Scientist: The target is bacterial PRTRC system protein C: MAIQTTTLTRSFSYGGMTLPDPGKSLSLEDVRDVYAAAYPELVSASIEGPEKRGDNLIYTFKKGVGTKG

The starting antibody Fv, numbered sequentially along each chain, is: VH: EVQLVESGGGLVQPGGSLRLSCAASGFTGKELMMNWVRQAPGKGLEWVGEIISLVKGNTTHYAESVKGRFTISRDDSKNSLYLQMNSLKTEDTAVYYCARMELVPGSGGFSTWVMDPWGQGTTVTVSS VL: DIVMTQTPLSLSVTPGQPASISCKSSQSLDHPVLPFNLNWVLQKPGQSPQRLIYEASNRASGVPDRFSGSGSGTDFTLKISRVEAEDVGVYYCMQGDVPYTFGQGTKLEIK

Predicted starting complex, target first:
């Protein structure tokens, strides 16, 4: 079988908003930290997914109920 | 309001080095994604590179034309961005701008990154 | 890299008349879940570039409503419904995925 050349892309979801991938080389946690600059509540958010839509993977940031000690 | 001011431009011979600075003021403390863009005399805009500042360290990416010769760095204590240019060539002659990426709300439940603001630019001339 | 091609490269317009600038990308900018990452930037004479349009059709804050953007896929357009003297400068389209790439620019002049 020939090597597949299809490249998967990423996007992110938070609060009903769809957010672009700020950098392909960033880990999911790094992406969360980038968006936490605009949405400070994301610092402690969980990361769920991915959900595949075509050749794009959607990761969802979910706000936690609070910090566990 | 964020303002960006570049400095450090000048005349340099081919093969030489130069360090540009970009000072940020009006700073929110969260300017995490910054870019260098250049414009050769009488020419259009060309992206040079980016720096993404993360808690665990910075990540940089460069245009192929400058990779291995240019290095972007940052000093958070001085709210400053730097472009170290080594092994300069005559084709590196340009006005160099720094620019911030700002996250703005789009239509239909989207947000997007917009390059804004841009600095005033600093001129680099590479000539014998 | 995605090549962005603008036409025309130069445009001379009588004040009050419309202007139209085309930008074509070498690859589709369609995305399954995101809007088009196509931007327009204006560089007025002697000034640094400034934001104009993002997501192909959204005006940046402070941009007059005589500016409009449209398009999809590989074909995008910036229109100015009535050109004014302060609109002179060079207009660039830019695709917003790293490595960022710009069109060659379209110089708008008043005749």
């Amino acid at each position: 079988m020939a090597i597949q050349t299809t490249t998967l892309t990423r996007s992110f979801s938070y609060g009903g908003m769809t957010l672009p991938d700020p950098g392909k080389s960033l880990s999911l946690e790094d992406v969360r930290d980038v968006y936490a600059a605009a949405y400070p509540e994301l610092v402690s958010a969980s990361i769920e997914g991915p959900e595949k839509r075509g050749d794009n993977l959607i990761y969802t940031f979910k706000k936690g109920v609070g910090t566990k000690g | 309001e964020v303002q960006l001011v570049e400095s450090g431009g000048g005349l340099v011979q081919p093969g030489g080095s130069l360090r540009l600075s970009c000072a940020a003021s009006g700073f929110t403390g969260k300017e995490l994604m910054m870019n260098w863009v250049r414009q050769a005399p009488g020419k259009g805009l060309e992206w040079v590179g980016e720096i993404i500042s993360l808690v665990k360290g910075n990540t940089t990416h460069y245009a192929e034309s400058v990779k291995g010769r240019f290095t972007i760095s940052r000093d958070d204590s001085k709210n400053s961005l730097y472009l170290q240019m080594n092994s300069l060539k005559t084709e590196d002659t340009a006005v160099y701008y720094c620019a911030r990426m700002e996250l703005v709300p789009g239509s239909g439940g989207f947000s997007t990154w917009v390059m804004d603001p841009w600095g005033q630019g600093t001129t680099v001339t590479v000539s014998s | 890299d995605i090549v962005m091609t603008q036409t025309p490269l130069s445009l001379s317009v009588t004040p009050g008349q419309p202007a139209s600038i085309s930008c074509k990308s070498s690859q589709s900018l369609d995305h399954p879940v995101l809007p088009f990452n196509l931007n327009w930037v204006l560089q007025k004479p002697g000034q640094s570039p400034q934001r104009l349009i993002y997501e192909a059709s959204n005006r940046a804050s402070g941009v007059p409503d005589r500016f409009s953007g449209s398009g999809s896929g590989t074909d995008f357009t910036l229109k100015i419904s009535r050109v004014e003297a302060e609109d002179v400068g060079v207009y660039y389209c830019m695709q917003g995925d790293v490595p960022y790439t710009f069109g060659q620019g379209t110089k708008l002049e008043i005749k």

Colleague: All structures and binding effects here come from computation, not measurement.

Scientist: The first round puts tryptophan in place of VL His31, which touches and hydrogen bonds to target Asn56. Tighter or looser binding?

Colleague: Much looser, by prediction. The variant has no reliable placement on the target, perhaps because the larger ring does not fit where histidine sits in CDR-L1. The starting design remains our template.

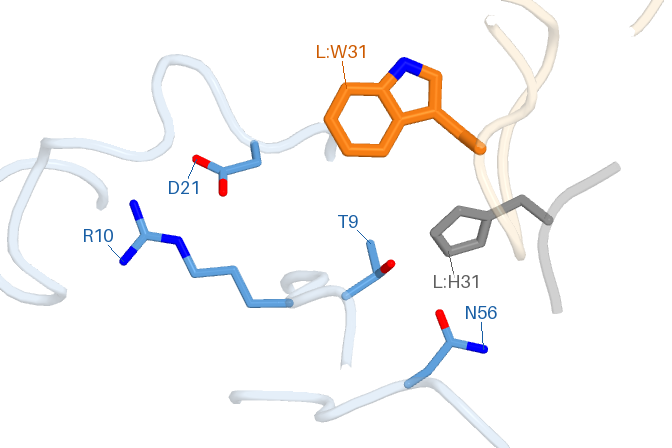
Tryptophan (orange) in place of VL His31 (gray), with target Thr9, Arg10, Asp21 and Asn56 (blue). Dashes in these pictures mark polar contacts in a single prediction; the text follows the consensus of the predictions, so the two can differ.

Scientist: VL Pro32 also rests against target Asn56. Is aspartate in its place expected to increase affinity?

Colleague: No, a large decrease is expected, and the binding geometry is uncertain. Proline restricts the backbone, so a flexible, charged replacement may cost both the contact and the loop's shape.

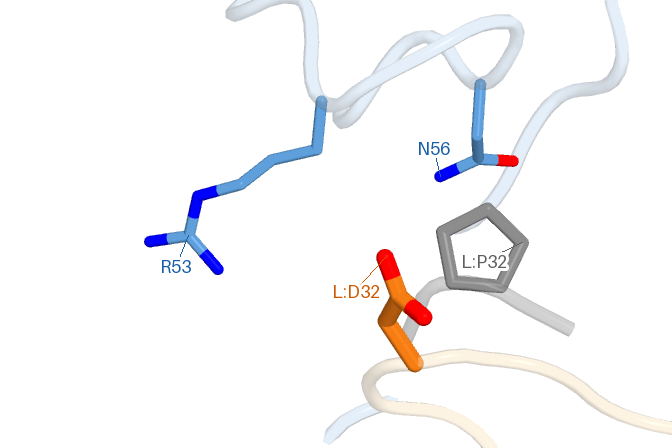
Aspartate in place of VL Pro32, overlaid on the template's pose, with target Arg53 and Asn56.

Scientist: VH Ser111 hydrogen bonds to target Tyr39 and, backbone to backbone, to Thr18. VL Leu34 lies against target Thr18 and Pro20. How do threonine in place of Ser111 and valine in place of Leu34 alter the interaction?

Colleague: The predicted interaction is diminished, with no dependable new contacts. Both replacements branch close to the backbone, which might be awkward around target Thr18, but their effects cannot be separated.

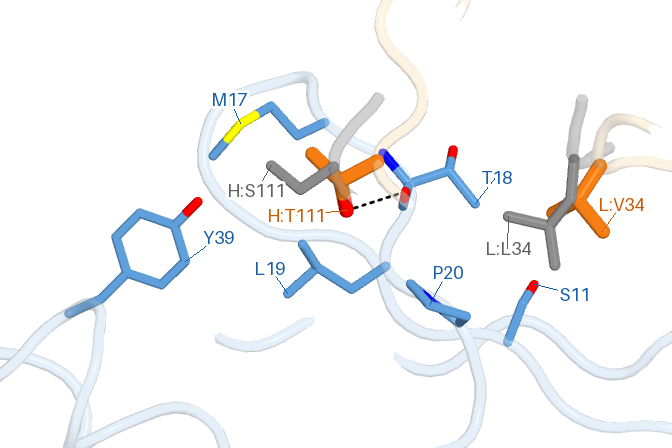
Threonine in place of VH Ser111 and valine in place of VL Leu34, with target Thr18, Pro20 and Tyr39.

Scientist: VH Leu54, in CDR-H2, leans on Asp30 in a target helix. With glutamine in its place, does the binder hold on as well as before?

Colleague: No, it is predicted to hold on less well, and its position is unclear. Although the neighbour is charged, this spot may prefer a nonpolar side chain lying against the helix.

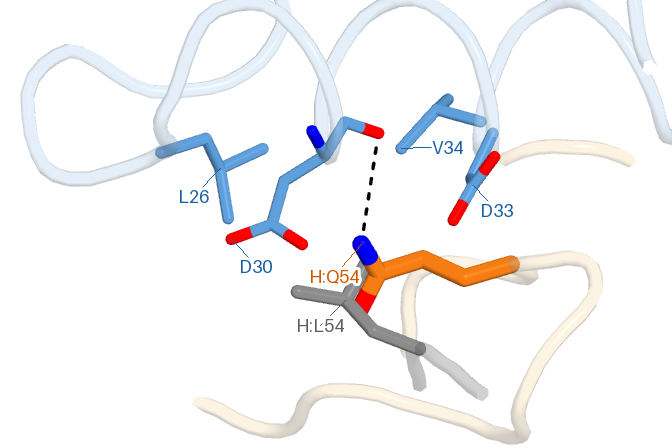
Glutamine in place of VH Leu54, with target Leu26, Asp30, Asp33 and Val34.

Scientist: How's binding affected by proline in place of VH Phe110, a CDR-H3 residue touching Thr18 on a target strand?

Colleague: It isn't, really, in the prediction. Proline still touches Thr18, although VH Gly109 loses its backbone hydrogen bond to that residue. The aromatic ring seems dispensable, but without a gain the template stays.

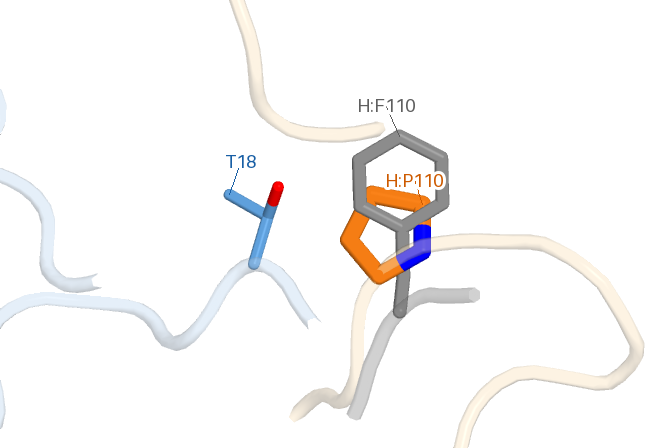
Proline in place of VH Phe110, with target Thr18.

Scientist: Next come proline in place of VH Leu103, which contacts target Tyr35, and phenylalanine in place of VH Trp113, which covers target Val34 and Tyr35 and hydrogen bonds to the latter. Tighter or looser?

Colleague: Looser is the prediction, without a trustworthy bound structure. Phenylalanine lacks tryptophan's hydrogen bond donor, and proline could distort CDR-H3. Either or both may be responsible.

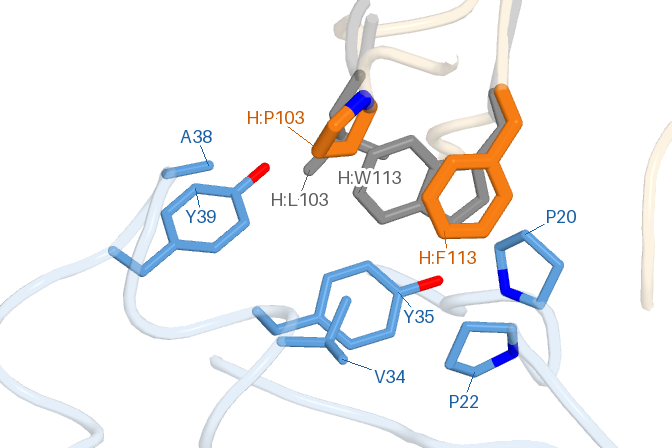
Proline in place of VH Leu103 and phenylalanine in place of VH Trp113, with target Val34, Tyr35 and Tyr39.

Scientist: VH Met33 touches target Pro22, and VL His31 bonds to target Asn56. Are glycine in place of Met33 and tryptophan in place of His31 expected to increase affinity?

Colleague: No, a large decrease is expected, and the contacts cannot be assigned. The tryptophan alone already fares about this badly, so we learn little about the glycine.

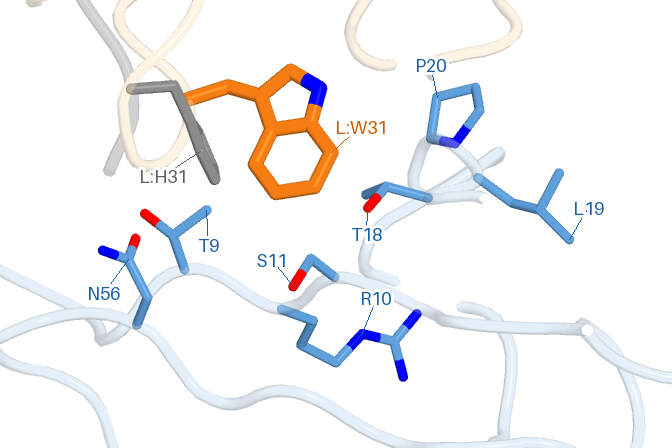
Tryptophan in place of VL His31, with target Thr9, Thr18, Pro20 and Asn56.

Scientist: Back to VH Trp113, over target Val34 and Tyr35. How does tyrosine in its place alter the interaction?

Colleague: The computed interaction is greatly diminished, and no convincing arrangement emerges. Tyrosine is aromatic and can donate a hydrogen bond, so the site probably depends on the particular shape of tryptophan's double ring and the position of its donor.

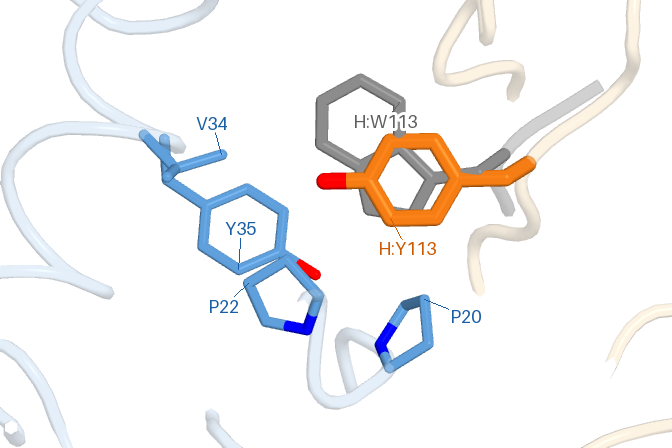
Tyrosine in place of VH Trp113, with target Pro20, Pro22, Val34 and Tyr35.

Scientist: VH Ile52 contacts target Leu26, and VH Leu103 contacts target Tyr35. With phenylalanine in place of each, does the binder hold on as well?

Colleague: Yes, about as well, by prediction. VH Phe52 reaches target Pro22 and Leu26, while VH Phe103 meets target Leu19, Tyr35, Ala38 and Tyr39. VH Ser111 gains a hydrogen bond to the backbone of target Thr18, and VL His31 loses its bond to target Asn56. There seems to be room for larger nonpolar groups, but the extra contact brings no net benefit, and neither mutation is kept.

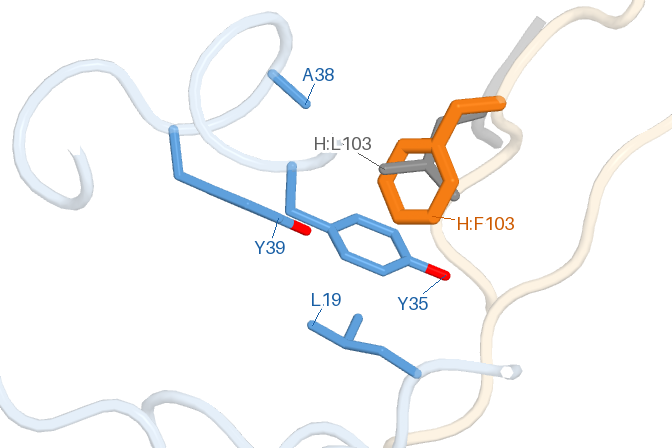
Phenylalanine in place of VH Leu103, with target Leu19, Tyr35, Ala38 and Tyr39.

Scientist: How's binding affected by leucine in place of VL Val33, which sits against target Arg53?

Colleague: Negatively, in the prediction. The variant cannot be placed with confidence, and the contacts do not explain why so modest a change hurts.

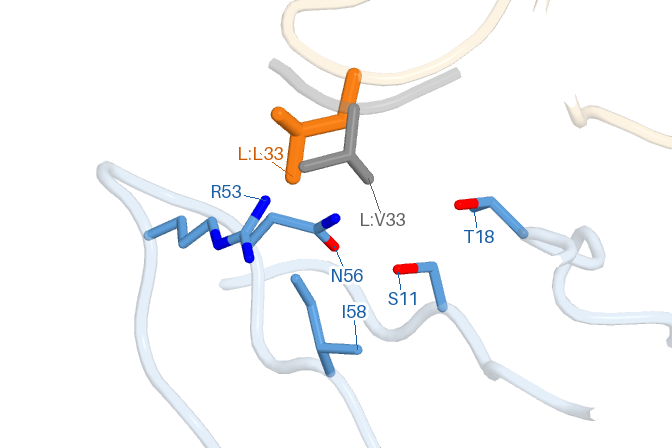
Leucine in place of VL Val33, with target Arg53, Asn56 and Ile58.

Scientist: Now take glutamate in place of VH Ser111, which bonds to target Thr18 and Tyr39, with serine in place of VH Trp113, which covers target Val34 and Tyr35. Tighter or looser?

Colleague: Far looser, as computed, with no settled binding geometry. Removing the large ring could be enough, given the tyrosine result. A charge near the target's nonpolar residues might add to the cost, but this round does not isolate it.

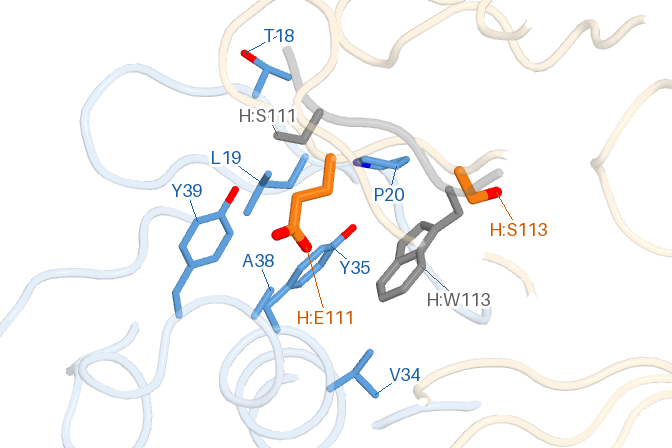
Glutamate in place of VH Ser111 and serine in place of VH Trp113, overlaid on the template's pose, with target Thr18, Val34, Tyr35 and Tyr39.

Scientist: VH Leu32, in CDR-H1, touches Ala37 on the target helix. Is proline in its place expected to increase affinity?

Colleague: Yes, a large increase is expected. Proline contacts both Val34 and Ala37 of the target. VH Val55 now meets target Asp33 and hydrogen bonds to it through its own backbone, while VL His31 loses its bond to target Asn56. The compact, rigid ring may seat the VH loops better against the helix. This variant becomes the template.

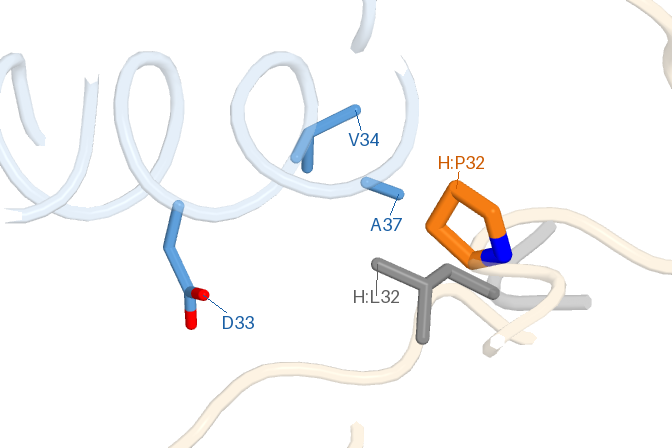
Proline in place of VH Leu32, with target Asp33, Val34 and Ala37.

Scientist: In this template, VH Leu103 lies against target Tyr35 and Tyr39. How does arginine in its place alter the interaction?

Colleague: The predicted interaction is greatly diminished, leaving no reliable contacts to inspect. Phenylalanine is tolerated here in a paired mutation, so burying a charge is a likelier problem than size alone.

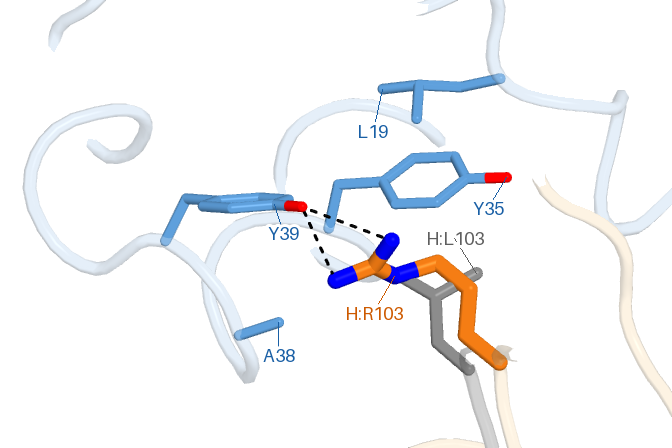
Arginine in place of VH Leu103, with target Leu19, Tyr35, Ala38 and Tyr39.

Scientist: VH Ser111 now has just its backbone hydrogen bond with target Thr18. With methionine in its place, does the binder hold on as well?

Colleague: Yes, and it is predicted to hold on better. The backbone bond survives, and the side chain reaches target Met17 and Leu19. A long, flexible, nonpolar group probably covers strand surface that serine leaves unused. Methionine joins the template.

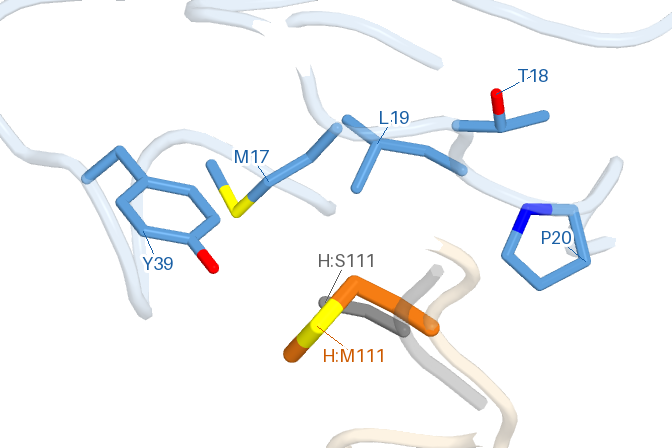
Methionine in place of VH Ser111, with target Met17, Thr18 and Leu19.

Scientist: How's binding affected by aspartate in place of VH Leu54, which still leans on target Asp30?

Colleague: Negatively, as modelled. Aspartate touches target Asp33 and Val34 but brings its negative charge close to Asp30. VH Val55 loses its backbone bond to target Asp33 and VH Trp113 loses contact with target Val34, although VH Thr59 gains contact with target Leu26. Repulsion likely contributes, but neutral glutamine also does worse, so losing leucine's nonpolar surface probably matters too.

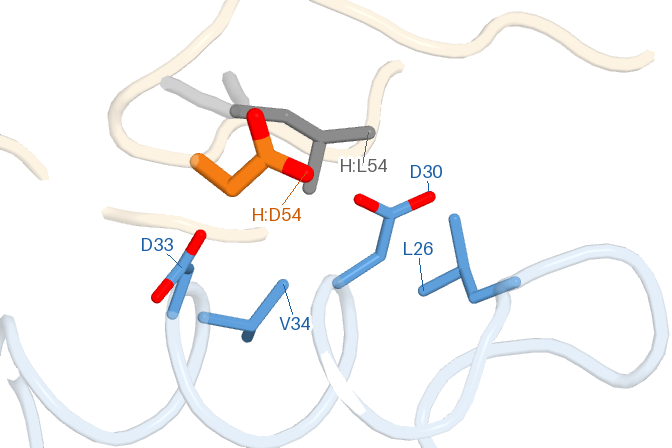
Aspartate in place of VH Leu54, with target Leu26, Asp30, Asp33 and Val34.

Scientist: VL Val33 touches target Asn56 in the current template. Tighter or looser with tryptophan in its place?

Colleague: Neither, really, by prediction. Tryptophan spreads over target Arg53, Gly54 and Asn56 and hydrogen bonds to the Arg53 backbone, while VL His31 loses contact with target Thr9. The gains and losses may cancel, and valine stays.

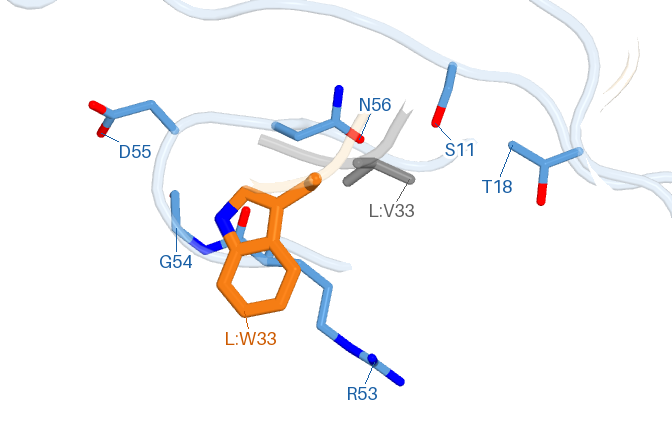
Tryptophan in place of VL Val33, with target Arg53, Gly54 and Asn56.

Scientist: Consider arginine in place of VH Gly108, which has no consistent target contact, plus leucine in place of VL Val33, beside target Asn56. Is the pair expected to increase affinity?

Colleague: No, essentially no change is expected. The arginine finds no lasting partner, and the leucine touches target Arg53 and Asn56. That leucine is unfavorable alone in the starting design, so either the newer template or the arginine may offset its cost. Neither mutation is carried forward.

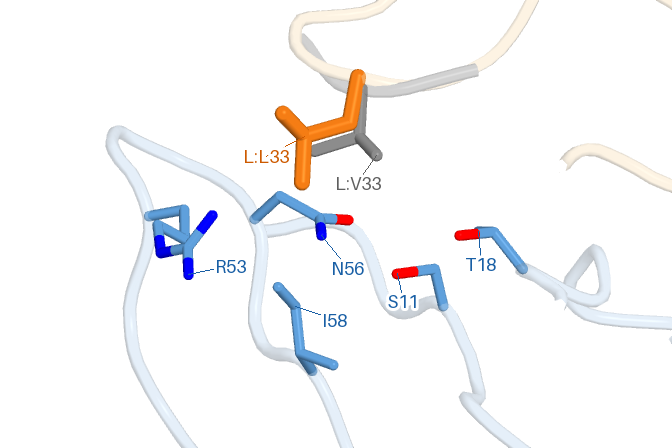
Leucine in place of VL Val33, with target Ser11, Thr18, Arg53, Asn56 and Ile58.

Scientist: VH Lys30 only grazes target Ala37, while VH Val55 touches target Asp33 and bonds to it through the backbone. How do arginine in place of Lys30 and lysine in place of Val55 alter the interaction?

Colleague: The predicted interaction is enhanced. VH Arg30 forms a salt bridge with target Asp33, hydrogen bonds to its backbone, and lies against it and Ala37. VH Lys55 keeps valine's contacts. The new bonds point to arginine, but added positive charge near this acidic stretch could also help, so neither gets sole credit. Both enter the template.

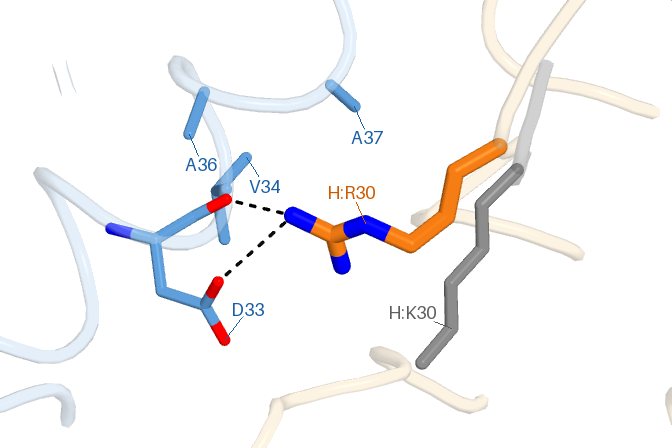
Arginine in place of VH Lys30, with target Asp33, Val34, Ala36 and Ala37.

Scientist: Which design comes out best overall?

Colleague: The one with VH Arg30, Pro32, Lys55 and Met111 and an unchanged VL. It is predicted to bind far better than the start, with a confidently modelled interface: VH: EVQLVESGGGLVQPGGSLRLSCAASGFTGREPMMNWVRQAPGKGLEWVGEIISLKKGNTTHYAESVKGRFTISRDDSKNSLYLQMNSLKTEDTAVYYCARMELVPGSGGFMTWVMDPWGQGTTVTVSS VL: DIVMTQTPLSLSVTPGQPASISCKSSQSLDHPVLPFNLNWVLQKPGQSPQRLIYEASNRASGVPDRFSGSGSGTDFTLKISRVEAEDVGVYYCMQGDVPYTFGQGTKLEIK

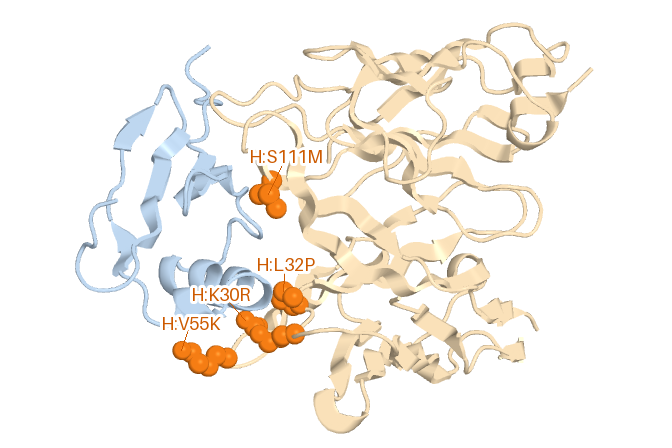
The whole final complex, with the target pale blue, the binder pale orange and side chains that differ from the start as orange spheres.

Scientist: So what does this target want from a binder?

Colleague: Along the target helix, the predictions favor proline at VH 32 against Val34 and Ala37, and leucine at VH 54 against Asp30. They also favor positive charges near the acidic residues, with VH Arg30 pairing with target Asp33 and VH Lys56 with target Asp30.

In CDR-H3, they favor backbone pairing with target Thr18, methionine at VH 111 over target Met17 and Leu19, tryptophan at VH 113 against target Val34 and Tyr35, and a sizeable nonpolar residue such as leucine at VH 103. VL His31 and Pro32 are best kept beside target Asn56, while VH 110 and, depending on context, VL 33 allow some variation.

The predictions argue against glutamine or aspartate at VH 54, arginine at VH 103, smaller substitutes for VH Trp113, tryptophan at VL 31 and aspartate at VL 32. Simply touching more of the target does not reliably improve predicted binding.